Target, the large ribosomal subunit protein uL13 from a Euryarchaeota archaeon: MIVVDGSDAPMGRLASYVARQLLKGETVYVVNAEKMVISGDPDAVYERYKSRIDLKTHRNPIVNSPKYPRTVTGIFRRSVRGMLPRWRKRGRDALRRLRVWRGVPDEVKNVELVRPDFKLPRTYIRLGDLAKRLGGW

Starting design, a helical minibinder of 81 residues: QSEDEYYDAIEDFLHDNIGDAANEIIDLARKGKLTEEKFIRFLSSVKESDVADFLRDVYGLDLDASKEDLLKVIYKKFMKQ

The two are predicted to dock like this:
């Protein structure tokens, strides 16, 4: 089990790190997920995510979920899912070992946080702010 | 379409609609301790249309039923193991 601090982490880079840990068999908590960042102009990032929410496709339960999420935990979980071999049981089992939280839950408050050394981008939006703009949390 | 793959779709639905509260619901379900009442309560804020869309899009079920009855259908599928 590892507990990763999402604060100031670029979402894509953190999702790649988390996917690798999950595939090794680790249970991974990602905490402070609202404090993650997405690189880019805030308005441009918002428009990109809003267009995903408006996009609909016919779905197979194996590969699809019903709608693109508006929540902090949903958005990050979808980023990690996209980096896993979800057509295989190994990839599906890996995703089940992921726990995503806003803030730090009591069950891991006494665990040392892993803080990968990621560079903060010059322009970004926080995931929590993005979720609020999309109508979620 | 295996039951495991439908179960994963329900976990995605929970994270997508109730955020970090999904963690408690999933943990209770995995322990066999999730009640129907608690499931419905945690999902009380979810729009009926989002619940209905999930059942139609994932399960192919187009039910003319209340949000509570739709949630009961999801609960029964979630707890089937």
């Amino acid at each position: 089990m590892i507990v990763v601090d999402g604060s100031d982490a670029p979402m894509g880079r953190l999702a790649s790190y988390v996917a690798r840990q999950l595939l090794k068999g680790e249970t991974v908590y990602v905490v402070n997920a609202e404090k993650m960042v997405i690189s880019g102009d805030p308005d441009a990032v918002y428009e990109r995510y809003k267009s995903r929410i408006d996009l609909k496709t016919h779905r197979n339960p194996i590969v699809n979920s019903p709608k693109y999420p508006r929540t902090v935990t949903g958005i990050f979980r979808r980023s990690v899912r996209g980096m896993l071999p979800r057509w295989r049981k190994r990839g599906r089992d890996a995703l089940r070992r992921l726990r995503v939280w806003r803030g730090v839950p009591d069950e891991v408050k006494n665990v040392e946080l892993v803080r990968p050394d990621f560079k903060l981008p010059r322009t970004y939006i926080r995931l929590g702010d993005l979720a609020k703009r999309l109508g979620g949390w | 379409q295996s039951e495991d793959e439908y179960y994963d779709a329900i976990e995605d639905f929970l994270h997508d609609n109730i955020g970090d509260a999904a963690n408690e619901i999933i943990d209770l379900a995995r322990k066999g301790k999730l009640t129907e009442e608690k499931f419905i309560r945690f999902l009380s804020s979810v729009k009926e249309s989002d619940v209905a869309d999930f059942l139609r899009d994932v399960y192919g079920l187009d039910l003319d039923a209340s949000k509570e009855d739709l949630l009961k259908v999801i609960y029964k599928k979630f707890m089937k193991q």

The site is strongly basic. Target Arg77, Arg78, Arg81 and Arg96 project from helices toward the acidic face of binder helix 1. Binder helix 2 lies against a target strand carrying Arg99, Val100 and Trp101, with Arg102 just beyond, while binder helix 4 reaches the target loop around Lys67. All structures and outcomes here are computed predictions, untested by experiment.

## Candidate 1

N23H+R30P+D53E is predicted to weaken binding. In the starting design, binder Asn23 and Arg30 on helix 2 hydrogen-bond to the backbone of target Val100 and Arg96, respectively, and binder Asp53 on helix 4 pairs with target Lys67. The variant cannot be placed reliably, so its contacts are unknown. Proline in a helix is a natural suspect, but its effect is not isolated.

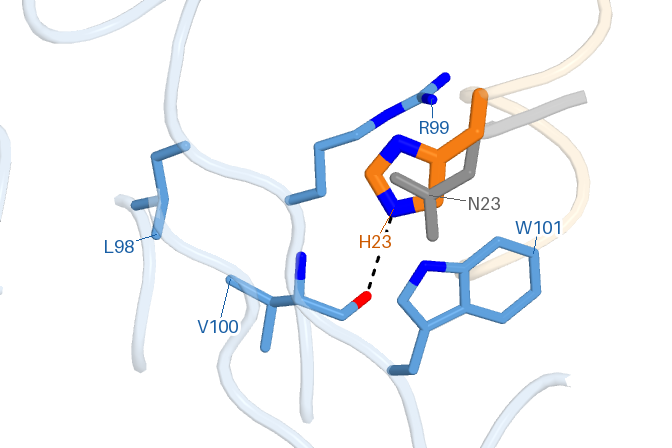
N23H, with the old side chain in gray, the new one in orange, and target Arg99, Val100 and Trp101 in blue. Each close-up shows one of several predicted models, with close polar atoms joined by dashes; a bond that most other predictions lack is treated as absent in the text.

## Candidate 2

F13W+V58M is predicted to be tolerated, without improving on the start. Binder position 13 on helix 1 stays off the target with either ring. On helix 4, Met58 reaches target Asn64, Ser65 and Pro66, which the shorter valine does not, yet this extra packing brings no evident net benefit.

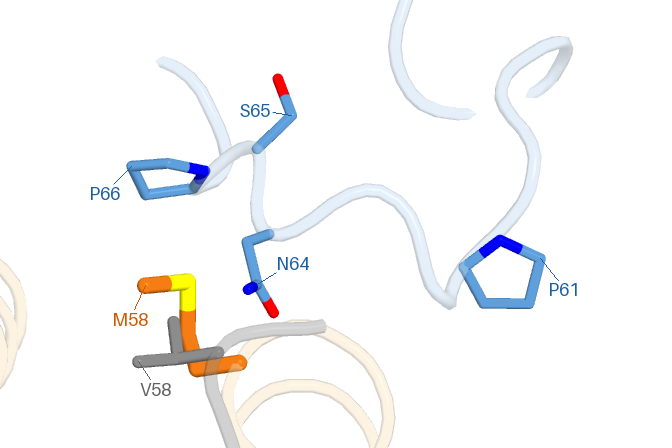
V58M beside target Asn64, Ser65 and Pro66.

## Candidate 3

With Y6F+D57R, predicted binding is essentially unchanged, and the start remains the running best. Neither ring at binder position 6 on helix 1 engages the target. On helix 4, Arg57 trades aspartate's salt bridge to target Arg59 for packing against target Pro61 and hydrogen bonds to the Lys56 and Ser65 backbone. Binder Asp53 meanwhile releases target Lys67, so gains and losses may cancel.

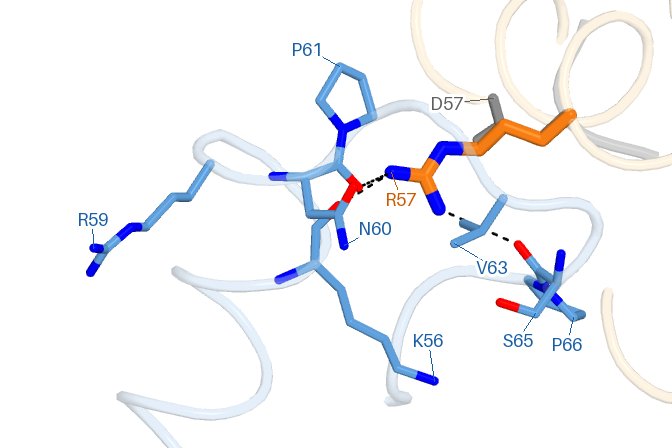
D57R among target Lys56, Arg59, Pro61 and Ser65.

## Candidate 4

E5D+D8Y, on helix 1, is expected to bind about as well as the start and is not kept. Binder Asp5 forms a salt bridge with target Arg92, which glutamate only grazes. Binder Tyr8 gives up the salt bridge to target Arg96, instead lying against target Arg92 and Arg96 and hydrogen-bonding to Asp93. Binder Glu11 picks up the pairing with Arg96, perhaps compensating.

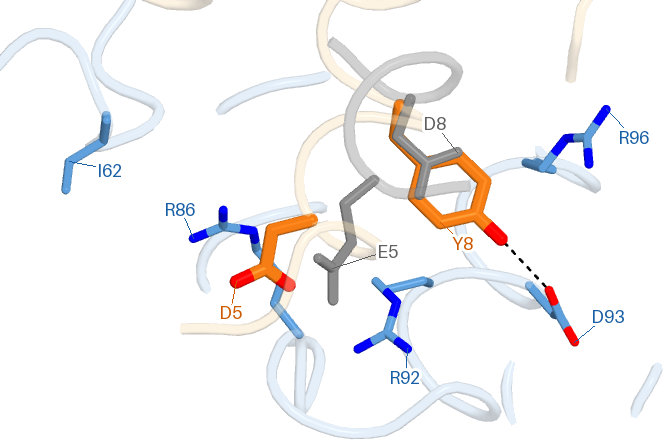
D8Y and E5D near target Arg92, Asp93 and Arg96.

## Candidate 5

Y6H+R30Y is predicted to be severely damaging. No dependable binding mode emerges. Binder Tyr6 has no lasting target contact to lose, whereas binder Arg30 rests against target Arg96 and bonds to its backbone. That makes position 30 the likelier cause, although histidine at 6 could also unsettle the binder's fold.

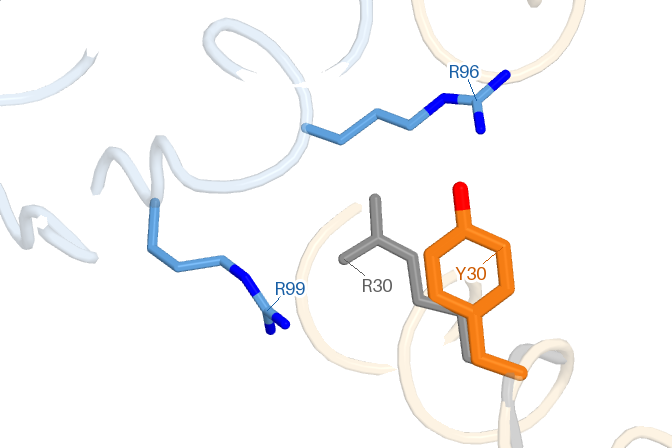
R30Y near target Arg96 and Arg99, with the variant laid onto the earlier design's pose.

## Candidate 6

By the model, R30M+D50E+F54H is less likely to bind. Its placement is too uncertain to read contacts from. Methionine cannot supply binder Arg30's side-chain hydrogen bond. On helix 4, D50E lengthens a partner of target Lys67, and F54H makes a residue outside the interface more polar, possibly disturbing internal packing. Any of these could contribute.

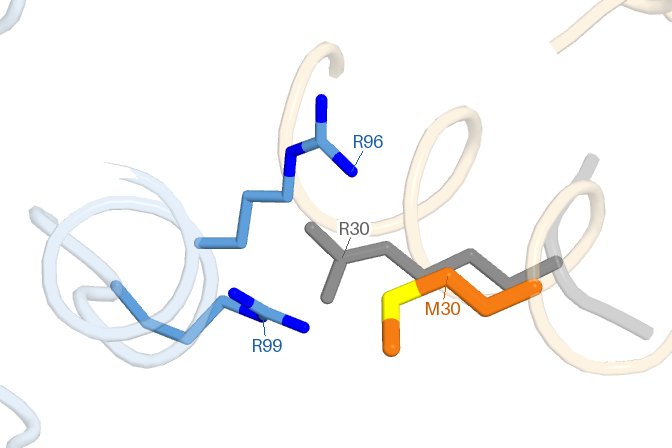
R30M beside target Arg96 and Arg99.

## Candidate 7

E11M+E24R is predicted to strengthen binding and becomes the running best. On helix 1, Met11 only brushes target Arg77, where glutamate makes a salt bridge. On helix 2, Arg24 settles against target Trp101, which Glu24 does not engage. Arginine's flat guanidinium suits an indole ring, so this contact may outweigh the lost ion pair, though neither edit is tested alone.

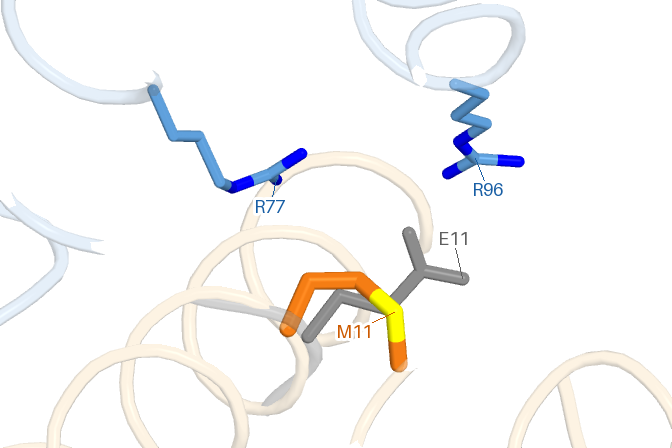
E11M with target Arg77 and Arg96.

## Candidate 8

Adding R30K+D57R+D62S is predicted to boost binding, and all three edits carry forward. Binder Lys30 keeps a positive charge close to target Arg99. Binder position 57 shifts from skimming target Pro61 and Pro66 to skimming Ser65 and Pro66, and binder loop position 62 stays clear of the target. These small differences do not explain the gain.

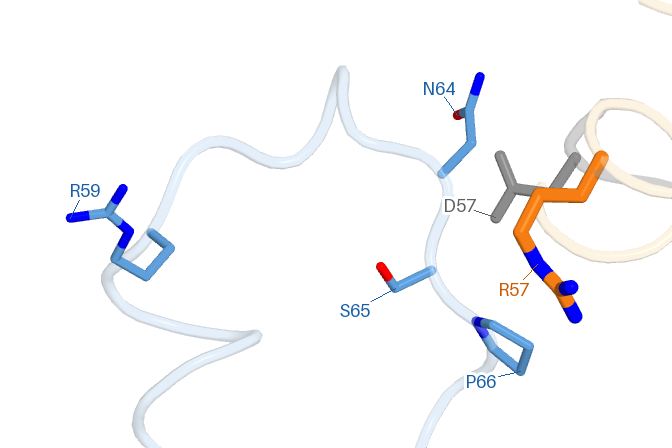
D57R near target Arg59, Ser65 and Pro66.

## Candidate 9

The Q1M+F78L variant is expected to be a stronger binder and takes over as the running best. Position 1 is the binder's amino terminus and position 78 lies in helix 5. Neither holds a target contact before or after, so the interface offers no explanation.

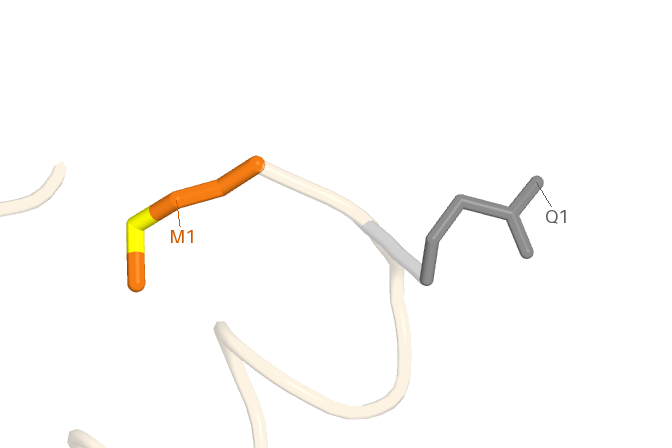
Q1M, with the old binder laid onto the new pose and no target residue near enough to draw.

## Candidate 10

D16V+K30F is predicted to diminish binding sharply. On helix 1, Val16 keeps aspartate's contact with target Pro69 and adds Lys67, but cannot pair with target Arg78. Binder Phe30 has no persistent partner, unlike the lysine beside target Arg99. Elsewhere, binder His15 gains a hydrogen bond to target Thr73, while binder Asp4 approaches the like-charged target Asp93. The lost salt bridge is a plausible cause, though every candidate that removes the positive charge at 30 also fares worse.

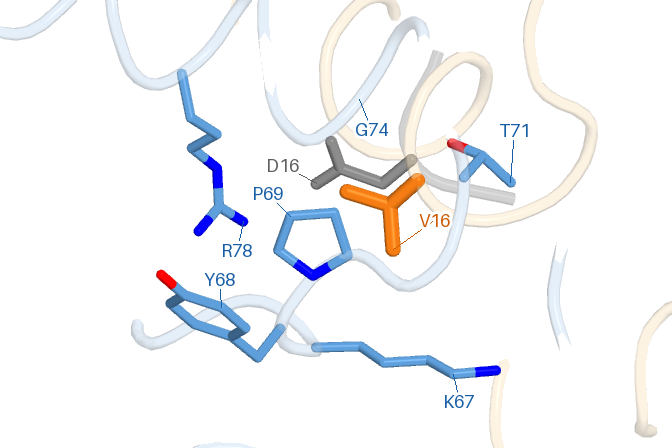
D16V among target Lys67, Pro69 and Arg78.

## Candidate 11

D53N+L61E is predicted to be advantageous and joins the running best. Binder Asp53 by now has only a glancing contact with target Lys67, and asparagine lets it go. Binder loop position 61 is off the interface either way. Binder Asp50 gains packing against target Lys67, which may help, as might replacing a greasy loop residue with an acid.

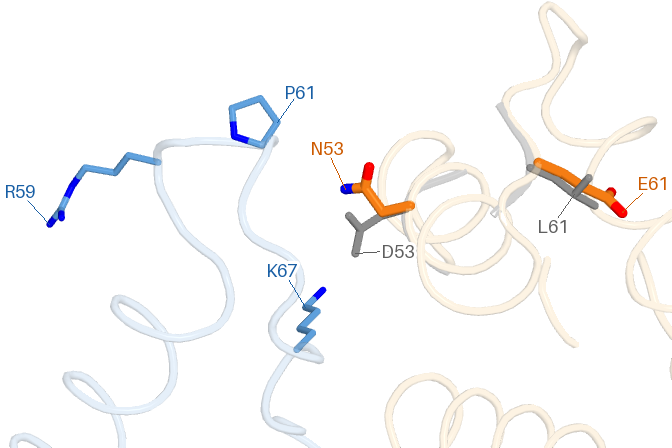
D53N and L61E with target Arg59, Pro61 and Lys67.

## Candidate 12

H15S+D20R+D27N is far less likely to bind, by the model. In the running best, His15 on helix 1 leans on target Arg77, while Asp20 and Asp27 on helix 2 pair with target Arg102 and Arg99, respectively. The variant has no trustworthy docked arrangement. Reversing one charge and neutralizing another opposite arginines probably spoils the electrostatic match, and serine offers less packing surface than histidine.

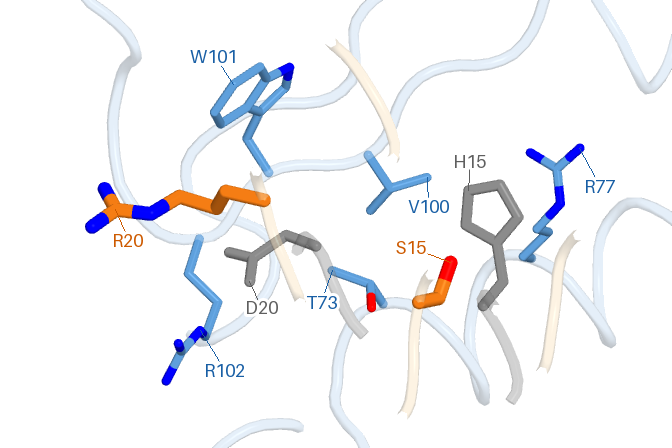
D20R and H15S with target Thr73, Arg77, Trp101 and Arg102.

## Candidate 13

M11L+D12E+D20S is expected to give a much weaker binder. Binder Ser20 retains contact with target Trp101 and the Arg102 backbone, but loses the Arg102 salt bridge and the hold on Thr73. On helix 1, Glu12 pairs with target Arg78 and Arg81 in place of aspartate's Arg77, Arg81 and Arg86, and binder Leu11 merely grazes target Arg96. Both the charge at 20 and the reach at 12 may matter.

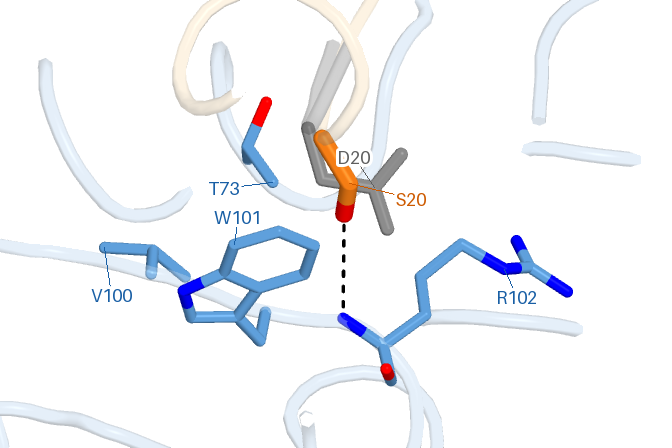
D20S beside target Thr73, Trp101 and Arg102.

## Candidate 14

N23Y alone is predicted to strengthen binding, giving a new running best. Binder Tyr23 preserves asparagine's hydrogen bond to the target Val100 backbone and extends its packing from target Trp101 to Thr73, Arg99 and Val100. Binder His15 also gains packing with target Thr73. The broader fit apparently outweighs lost packing at binder Asp20 and Asp50, and the approach of binder Lys47 to target Arg70.

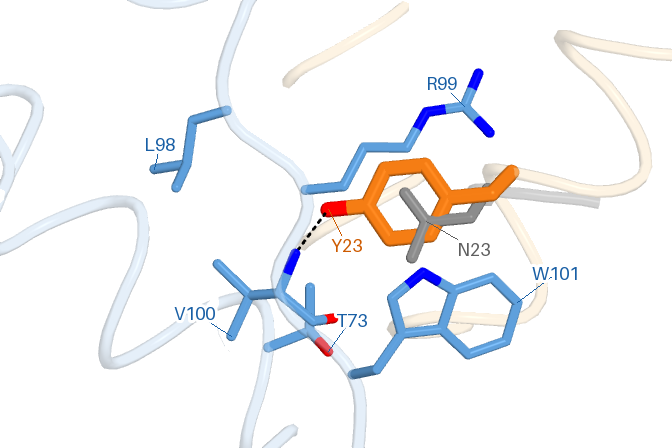
N23Y against target Thr73, Arg99, Val100 and Trp101.

## Candidate 15

A large loss of binding is predicted for M11D+D50E. Binder Asp11 restores a salt bridge to target Arg77, Glu50 still pairs with target Lys67, and binder Lys47 no longer sits close to target Arg70. The contacts look favorable and do not account for the result. D50E also appears in candidate 6, but is never isolated.

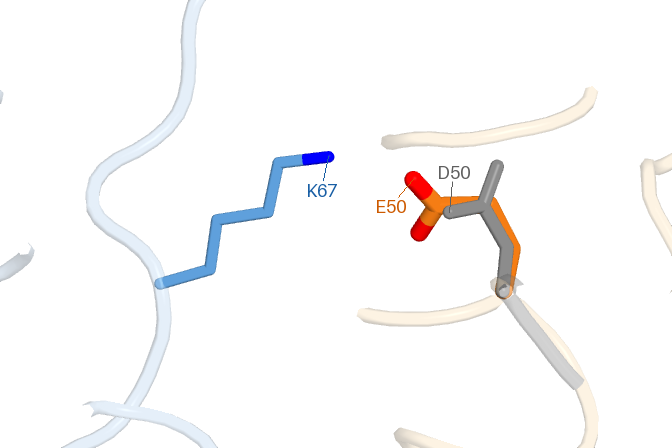
D50E and target Lys67, with the old binder laid onto the new pose.

## Candidate 16

Y23Q is predicted to weaken binding greatly. Binder Gln23 still touches target Arg99 and Trp101, but loses Thr73 and Val100, including the backbone hydrogen bond. Binder His15 also leaves target Thr73, and a new salt bridge from binder Asp8 to target Arg92 does not compensate. Since asparagine and tyrosine both make the Val100 bond, geometry probably matters here alongside size.

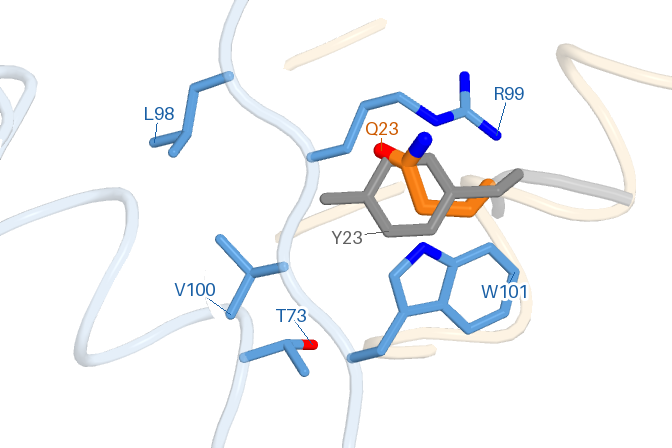
Y23Q beside target Thr73, Arg99, Val100 and Trp101.

## The resulting design

The best design overall is candidate 14: MSEDEYYDAIMDFLHDNIGDAAYRIIDLAKKGKLTEEKFIRFLSSVKESDVANFLRRVYGESLDASKEDLLKVIYKKLMKQ

It carries Q1M+E11M+N23Y+E24R+R30K+D53N+D57R+L61E+D62S+F78L and is expected to be a far stronger binder than the start.

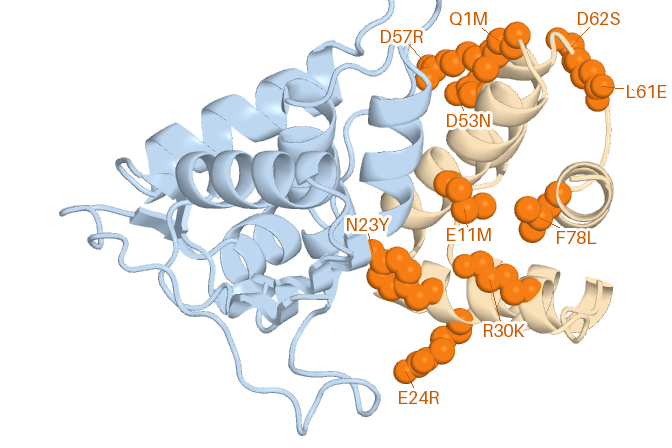
The final complex, with the target pale blue, the binder pale orange, and side chains that differ from the start as orange spheres.

## What this target wants

The predictions favor acids placed opposite the target's basic residues. On binder helix 1, Asp4 and Asp8 meet target Arg96, Asp12 meets target Arg77 and Arg81, and Asp16 meets target Arg78, with binder Tyr7 and His15 adding packing. Binder Asp20, Asp27 and Asp50 pair with target Arg102, Arg99 and Lys67, respectively.

Along the target strand, the best-supported preference is tyrosine at binder position 23, combining broad packing with a backbone hydrogen bond. Arginine at 24 against target Trp101 and a basic residue at 30 also appear favored, though that evidence comes from combined edits.

The predictions argue against glutamine at 23 and, less certainly, against removing the acids at 16, 20 and 27, lengthening those at 12 and 50, or putting uncharged residues at 30. An added salt bridge is no guarantee of improvement, even on this basic surface: the favored design has methionine at 11, where either acid would pair with target Arg77.